# Nanobody recognition of a DUF4160 protein

The target is a DUF4160 domain-containing protein from Chloroflexota, possibly represented here by a single domain. Its binding site combines a loop, a strand and one face of a helix.

Target sequence: MSPTVLNRREHGFDVRIYTKDHAPAHVHVFNGDNEAKVSLDPIAVIDNWGFSNRDIKNILELILKYQARLLQVWDTYHPIRQEGDEDDSSE

Starting nanobody: EVQLVESGGGLVQPGGSLRLSCTASGMDVSSANVGWYRQAPGNQRELAATISIFGIIIYADSVKGRFTISRDKNTVYLQMNSLKPEDTAVYYCHLLYRDSSGRTRDYWGQGTQVTVSS

Computed backbone of the complex, before any changes:
């Protein structure tokens, strides 16, 4: 389950952070059947499934506005010793 | 392997202009997310301007109307007009793209200093 950090009712898009994702820090953005994957630092579109260019602009402006909060949530799920694909000695 | 080389920084008086360049060796930047980020001493790095792989341009509110990002095949530009002391920072070029194996790759330049002072 991916917690929703910004909800569609308030912001027009659901923005979710997955607990088992790799750097760089990123979010998944949903509205209806559409999805985009957007990095947080730097802000960049990684993938887009169905959003128009106008939607993508709105998404990027939303991410920019809430970047600090989204990074804080990302850091909560991805502490200094990351789970998943890292070992305990390097990287 | 992609390398990013920034240039065009320097010392300028308030109200002046600078044009930053970021040349990407070994890659066509029109197929990537590109951007300029800046970091003043004691602050976190922040977005100044970015162009997505779809051509969508976003500016930070603090630079809108004064800065213009653009690109050609292997170079990203940032035209900075009406510079203010608060624009003083190290400016970093960034490139992010998905390679042919499906892996997300990102690269940062070494930075170029912009100092706006009387």
């Amino acid at each position: 389950m991916s917690p929703t950090v910004l909800n569609r009712r308030e912001h027009g898009f659901d923005v979710r952070i997955y607990t088992k994702d790799h750097a760089p820090a990123h979010v998944h953005v949903f509205n209806g059947d559409n999805e985009a994957k957007v990095s947080l630092d730097p802000i960049a579109v990684i993938d887009n499934w169905g959003f128009s260019n106008r939607d993508i602009k709105n998404i990027l402006e939303l991410i920019l506005k809430y970047q600090a909060r989204l990074l804080q949530v990302w850091d909560t799920y991805h502490p200094i010793r990351q789970e998943g694909d890292e070992d305990d000695s390097s990287e | 392997e992609v390398q990013l080389v920034e240039s065009g920084g320097g010392l300028v008086q308030p109200g002046g202009s600078l044009r930053l360049s970021c040349t990407a060796s070994g890659m066509d930047v029109s197929s990537a997310n590109v951007g300029w980020y800046r970091q003043a001493p004691g602050n976190q790095r922040e977005l100044a301007a970015t162009i997505s792989i779809f051509g969508i341009i976003i500016y930070a509110d603090s630079v809108k109307g004064r800065f213009t990002i653009s690109r050609d095949k292997n170079t990203v530009y940032l035209q900075m007009n009406s510079l203010k002391p608060e624009d003083t920072a190290v400016y970093y070029c960034h490139l992010l793209y998905r390679d042919s194996s499906g892996r997300t790759r990102d690269y940062w330049g070494q930075g170029t200093q912009v100092t706006v002072s009387s």

Each chain is numbered sequentially, without an antibody numbering scheme. All structures, and all gains or losses in binding, are computed rather than measured.

At the target's loop, binder Tyr37, His94 and Trp108 surround Pro42, and Tyr37 hydrogen-bonds to the Ile43 backbone. Binder Asn33, Phe54, Leu96 and Arg98 follow the strand from Ala44 to Asn48, while binder residues 56 to 58 and Leu47 meet the helix. Each trial modifies the best design so far, called the reference.

## Trial 1: Ile56Val

Ile56Val in CDR2 is predicted to stabilize the complex and enters the reference. Valine keeps isoleucine's contacts with target Asn53, Ile56 and Lys57, while binder Ile58 loses touch with target Glu61. The smaller branched side chain may fit the helix more comfortably, but the contacts alone do not explain the gain.

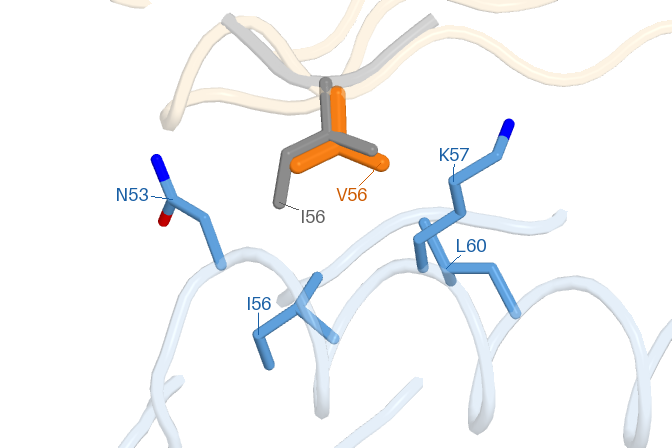
Ile56Val beside target Asn53, Ile56 and Lys57, with the old side chain gray, the new orange and target residues blue. In every panel, a dashed line is a polar contact in that particular model; the description keeps to bonds found in a majority of the models.

## Trial 2: Asn33Asp and Arg98Gly

Together, Asn33Asp and Arg98Gly underperform badly in silico and are discarded. No reliable binding geometry emerges. In the reference, Asn33 hydrogen-bonds to the target's Val45 backbone and Arg98 forms a salt bridge with Asp47. Disturbing either polar anchor could be responsible.

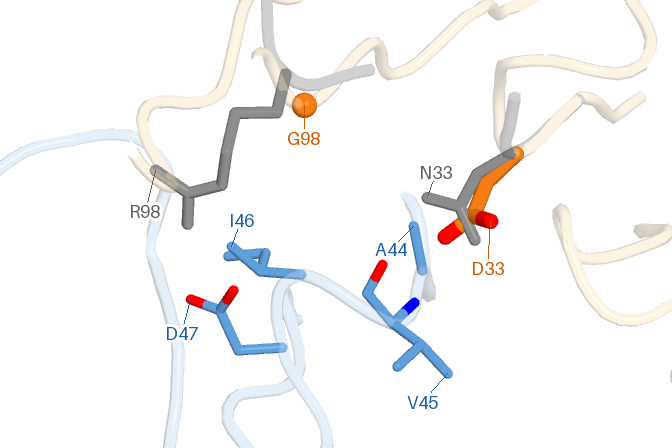
Asn33Asp and Arg98Gly overlaid on the reference pose, along target Ala44 to Asp47.

## Trial 3: Ser52Arg and Val56Ile

Ser52Arg with Val56Ile is computed to be strongly unfavorable, and the reference stands. The variant cannot be placed with confidence. Ser52 only grazes target Val45, Ile56 and Leu60, where arginine may lack room. Since isoleucine 56 fits in the starting design, arginine is the likelier cause, though it is not tested alone.

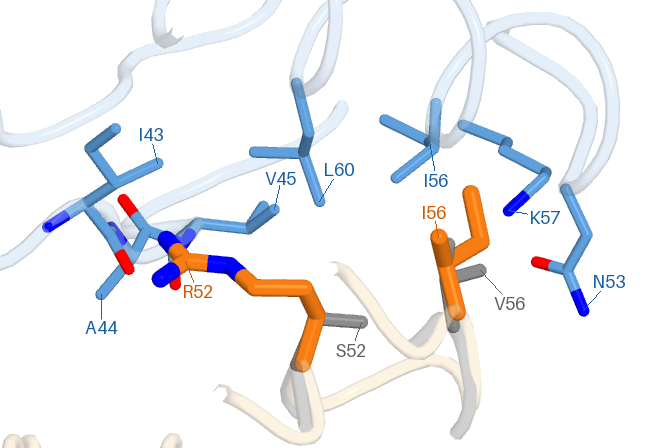
Ser52Arg and Val56Ile overlaid on the reference pose, near target Val45, Ile56 and Leu60.

## Trial 4: Asp106Thr

Asp106Thr in CDR3 outperforms the reference in silico and is retained. Aspartate has no lasting target contact, whereas threonine rests against target Pro42, which binder Leu96 now also reaches. A neutral side chain bearing a methyl group plausibly suits the nonpolar ring better than a carboxylate.

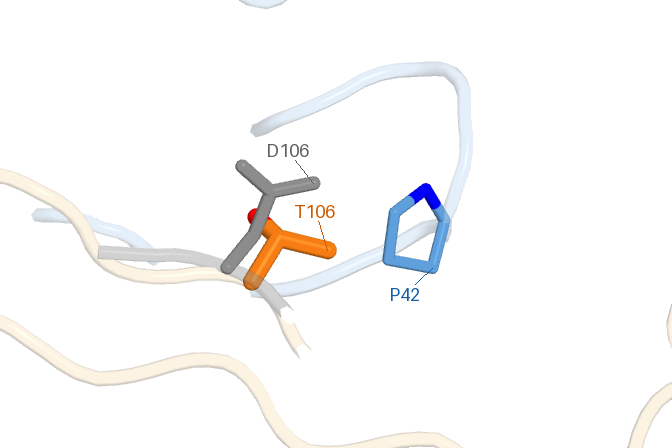
Asp106Thr beside target Pro42.

## Trial 5: Val56Ser and Thr106Ser

Combining Val56Ser and Thr106Ser is predicted to destabilize the complex, so neither is kept. Ser56 and the Phe54 backbone gain hydrogen bonds to target Asn53, and binder Ile58 regains Glu61. However, position 56 loses target Ile56, and positions 96 and 106 lose Pro42. The new contacts apparently cannot repay the lost nonpolar packing, although the two substitutions' effects are not separated.

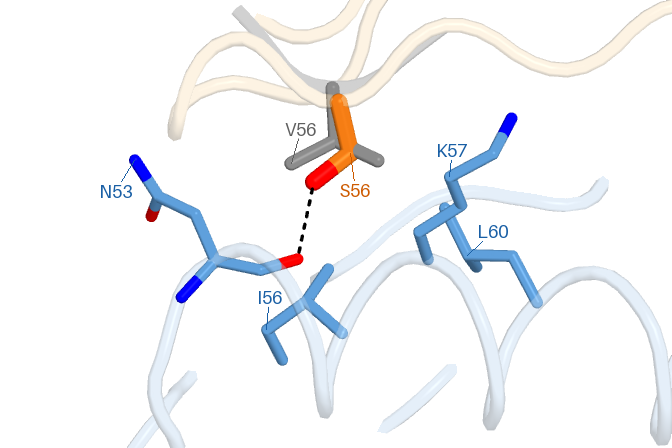
Val56Ser beside target Asn53, Ile56 and Lys57.

## Trial 6: His94Val

His94Val is computed to be favorable and joins the reference. Both side chains lie against target Pro42, and binder Ile58 recovers its contact with target Glu61. The proline may prefer a hydrocarbon neighbor to a polar imidazole.

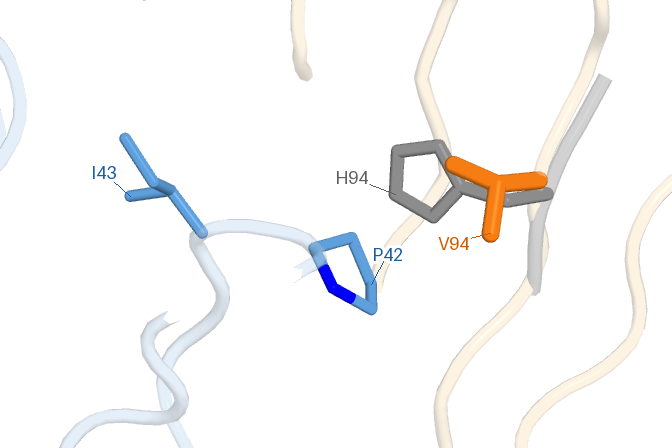
His94Val beside target Pro42 and Ile43.

## Trial 7: Phe54Tyr

Phe54Tyr leaves predicted stability essentially unchanged and is not adopted. Either ring contacts target Val45 and Asn48, and the added hydroxyl finds no evident partner.

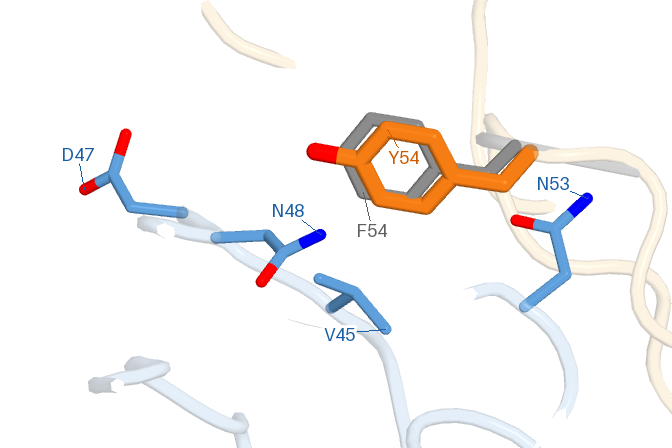
Phe54Tyr near target Val45 and Asn48.

## Trial 8: Val56His and Arg105Tyr

The pair Val56His and Arg105Tyr is predicted to destabilize the complex severely and is dropped. Its binding geometry is unresolved. Val56 sits against the target helix, while Arg105 has no persistent target partner, so crowding by histidine is a reasonable but unproven explanation.

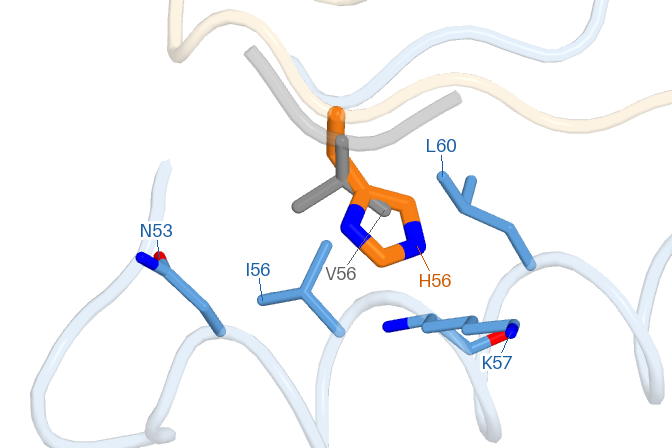
Val56His near target Asn53, Ile56 and Lys57.

## Trial 9: Thr104Asn

Thr104Asn is neutral in silico, and threonine stays. Contact with target Pro24 gives way to a glancing approach to Ile46, suggesting that the Pro24 contact contributes little.

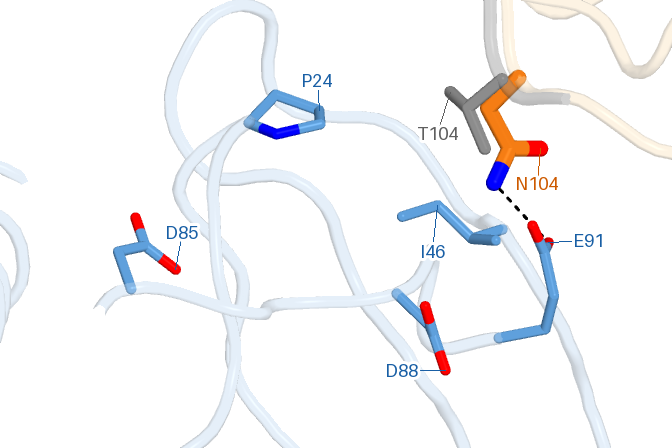
Thr104Asn near target Pro24 and Ile46.

## Trial 10: Ile53Val

Computed binding hardly changes with Ile53Val, which is set aside. Both residues merely brush target Val45, so shortening the side chain probably sacrifices little.

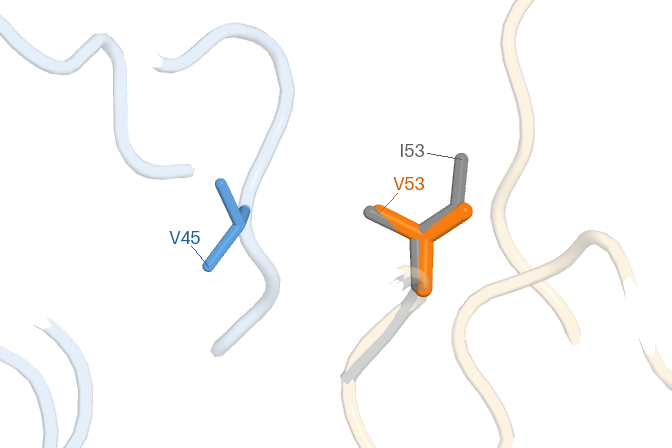
Ile53Val beside target Val45.

## Trial 11: Asn33Leu

Asn33Leu in CDR1 is computed to be highly unfavorable and is rejected. Leucine still touches target Ala44 but cannot reproduce the hydrogen bond to the Val45 backbone. Other contacts shift: those with target Asn48 and Pro24 disappear, while binder Leu47 reaches Ile43 and Arg98 bonds to the Ile46 backbone. The likely cost is leaving a target backbone group without its polar partner.

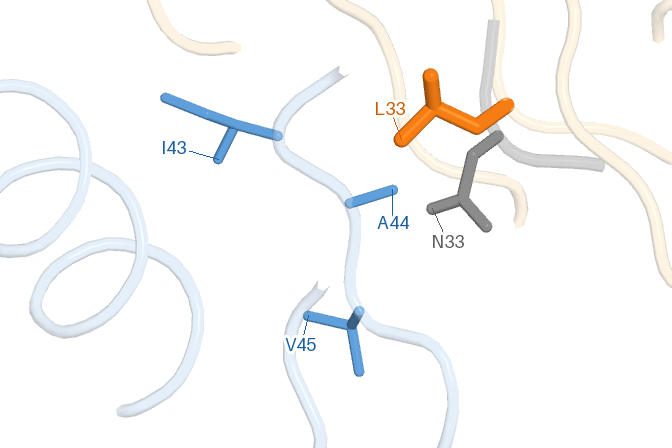
Asn33Leu beside target Ile43, Ala44 and Val45.

## Trial 12: Arg103Thr

Arg103Thr roughly matches the reference in silico and does not replace it. Arginine only skims Asp88 and Ser90 in the target's acidic tail, and threonine makes no sustained contact. The tail seems to offer little purchase here.

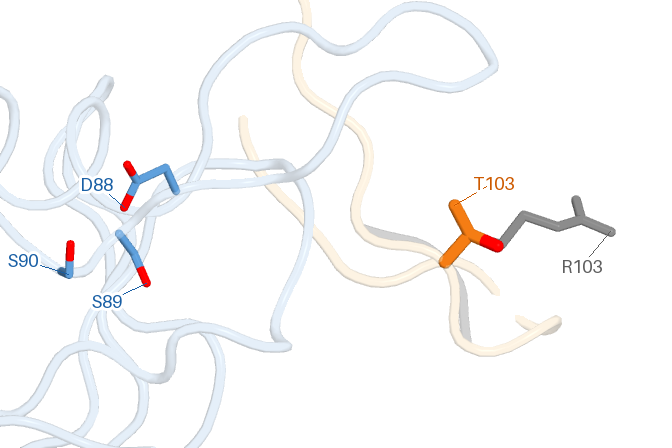
Arg103Thr near target Asp88, Ser89 and Ser90.

## Trial 13: Val94Phe

Val94Phe is predicted to have little effect on stability, so valine remains. Phenylalanine preserves the contact with target Pro42, and new hydrogen bonds from binder Tyr37 to Gln67 and from the Phe54 backbone to Asn53 bring no net benefit. Nonpolar character appears to matter more than size at position 94.

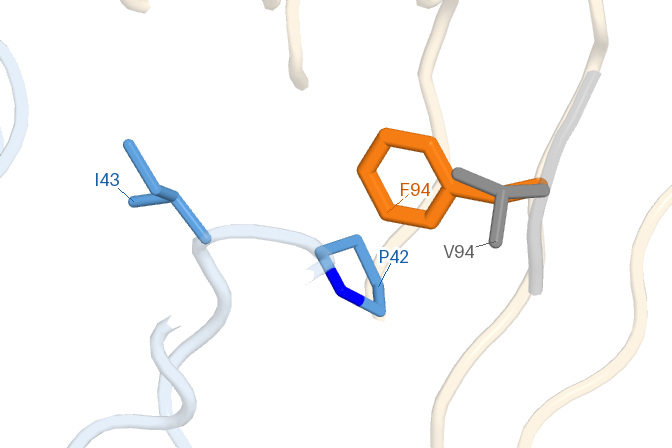
Val94Phe beside target Pro42 and Ile43.

## Trial 14: Ile53Tyr and Phe54Met

Ile53Tyr and Phe54Met jointly outperform the reference in silico, and both are carried forward. Tyrosine settles against target Val45, which isoleucine scarcely reaches. Methionine keeps Val45 and trades Asn48 for target Ile56, while binder Ile58 loses Glu61. Fuller coverage of the nonpolar surface between strand and helix may explain the gain, which cannot be assigned to either substitution alone.

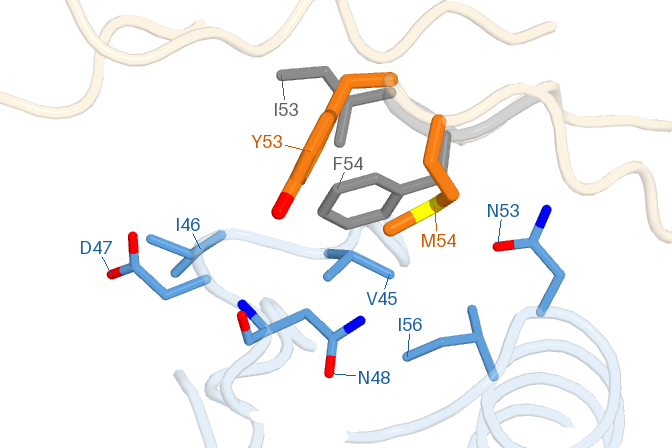
Ile53Tyr and Phe54Met near target Val45, Asn48 and Ile56.

## Trial 15: Ile58His

Ile58His underperforms sharply in silico and is discarded. Isoleucine leans on target Leu60, whereas the histidine variant has no dependable pose. A flat, polar ring is probably a poor match for this aliphatic patch.

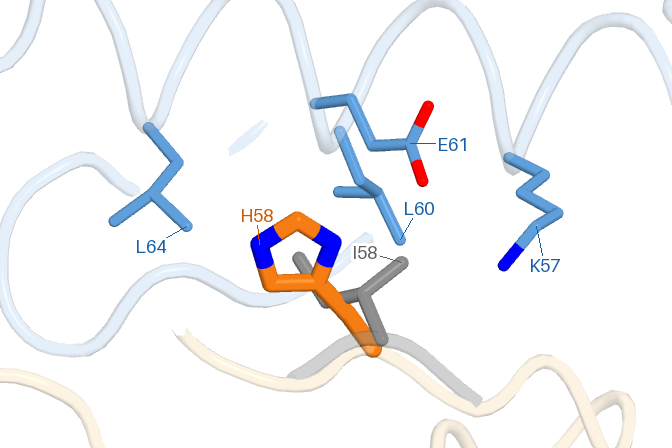
Ile58His overlaid on the reference pose, near target Leu60, Glu61 and Leu64.

## Trial 16: Ile58Leu

Ile58Leu is computed to be about neutral, leaving the reference unchanged. Leucine keeps target Leu60 and adds Glu61 and Leu64, while binder Leu47 gains Ile43. Either aliphatic residue seems sufficient, and broader contact need not improve predicted binding.

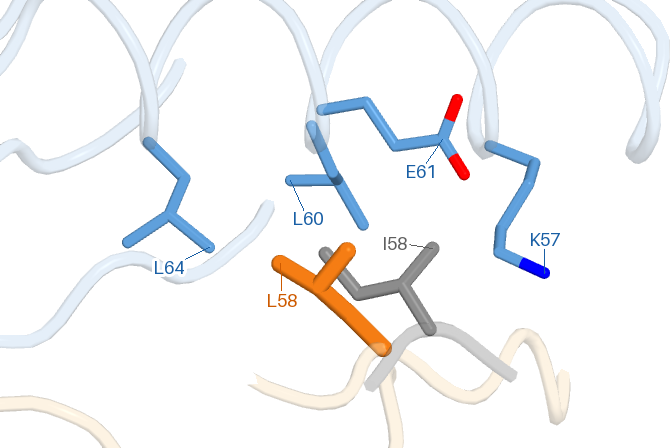
Ile58Leu beside target Leu60, Glu61 and Leu64.

## The resulting design

The best design comes from trial 14 and carries Ile53Tyr, Phe54Met, Ile56Val, His94Val and Asp106Thr. It far outperforms the starting nanobody in silico, with a confidently modelled interface.

Final sequence: EVQLVESGGGLVQPGGSLRLSCTASGMDVSSANVGWYRQAPGNQRELAATISYMGVIIYADSVKGRFTISRDKNTVYLQMNSLKPEDTAVYYCVLLYRDSSGRTRTYWGQGTQVTVSS

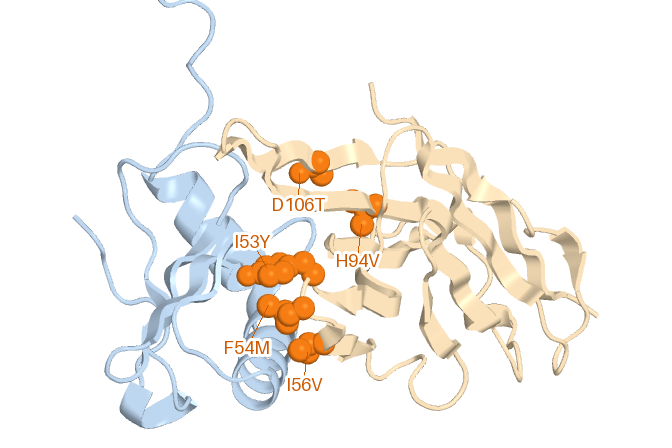
The final complex, with the target pale blue, the binder pale orange and substituted side chains as orange spheres.

## What the target wants from a binder

The predictions favor a largely nonpolar enclosure for target Pro42, built from binder Tyr37, Val94, Leu96, Thr106 and Trp108, with Tyr37 also bonding to the Ile43 backbone. Valine or phenylalanine suits position 94, and threonine is preferred to aspartate at 106.

Along the strand, they favor keeping binder Asn33 for its hydrogen bond to the Val45 backbone, with Tyr53 and Met54 covering the same target residue. Binder Arg98 pairs with target Asp47, though its individual value is untested. Against the helix, they favor compact valine at binder position 56 and isoleucine or leucine at 58, flanking a backbone hydrogen bond from binder Ile57 to target Lys57.

The clearest substitutions to avoid are leucine at 33 and histidine at 58. Arginine at 52 and serine or histidine at 56 are suspect, as are Asn33Asp, Arg98Gly and Thr106Ser, but only on evidence from paired substitutions. The changes tried at 103 and 104 make little predicted difference.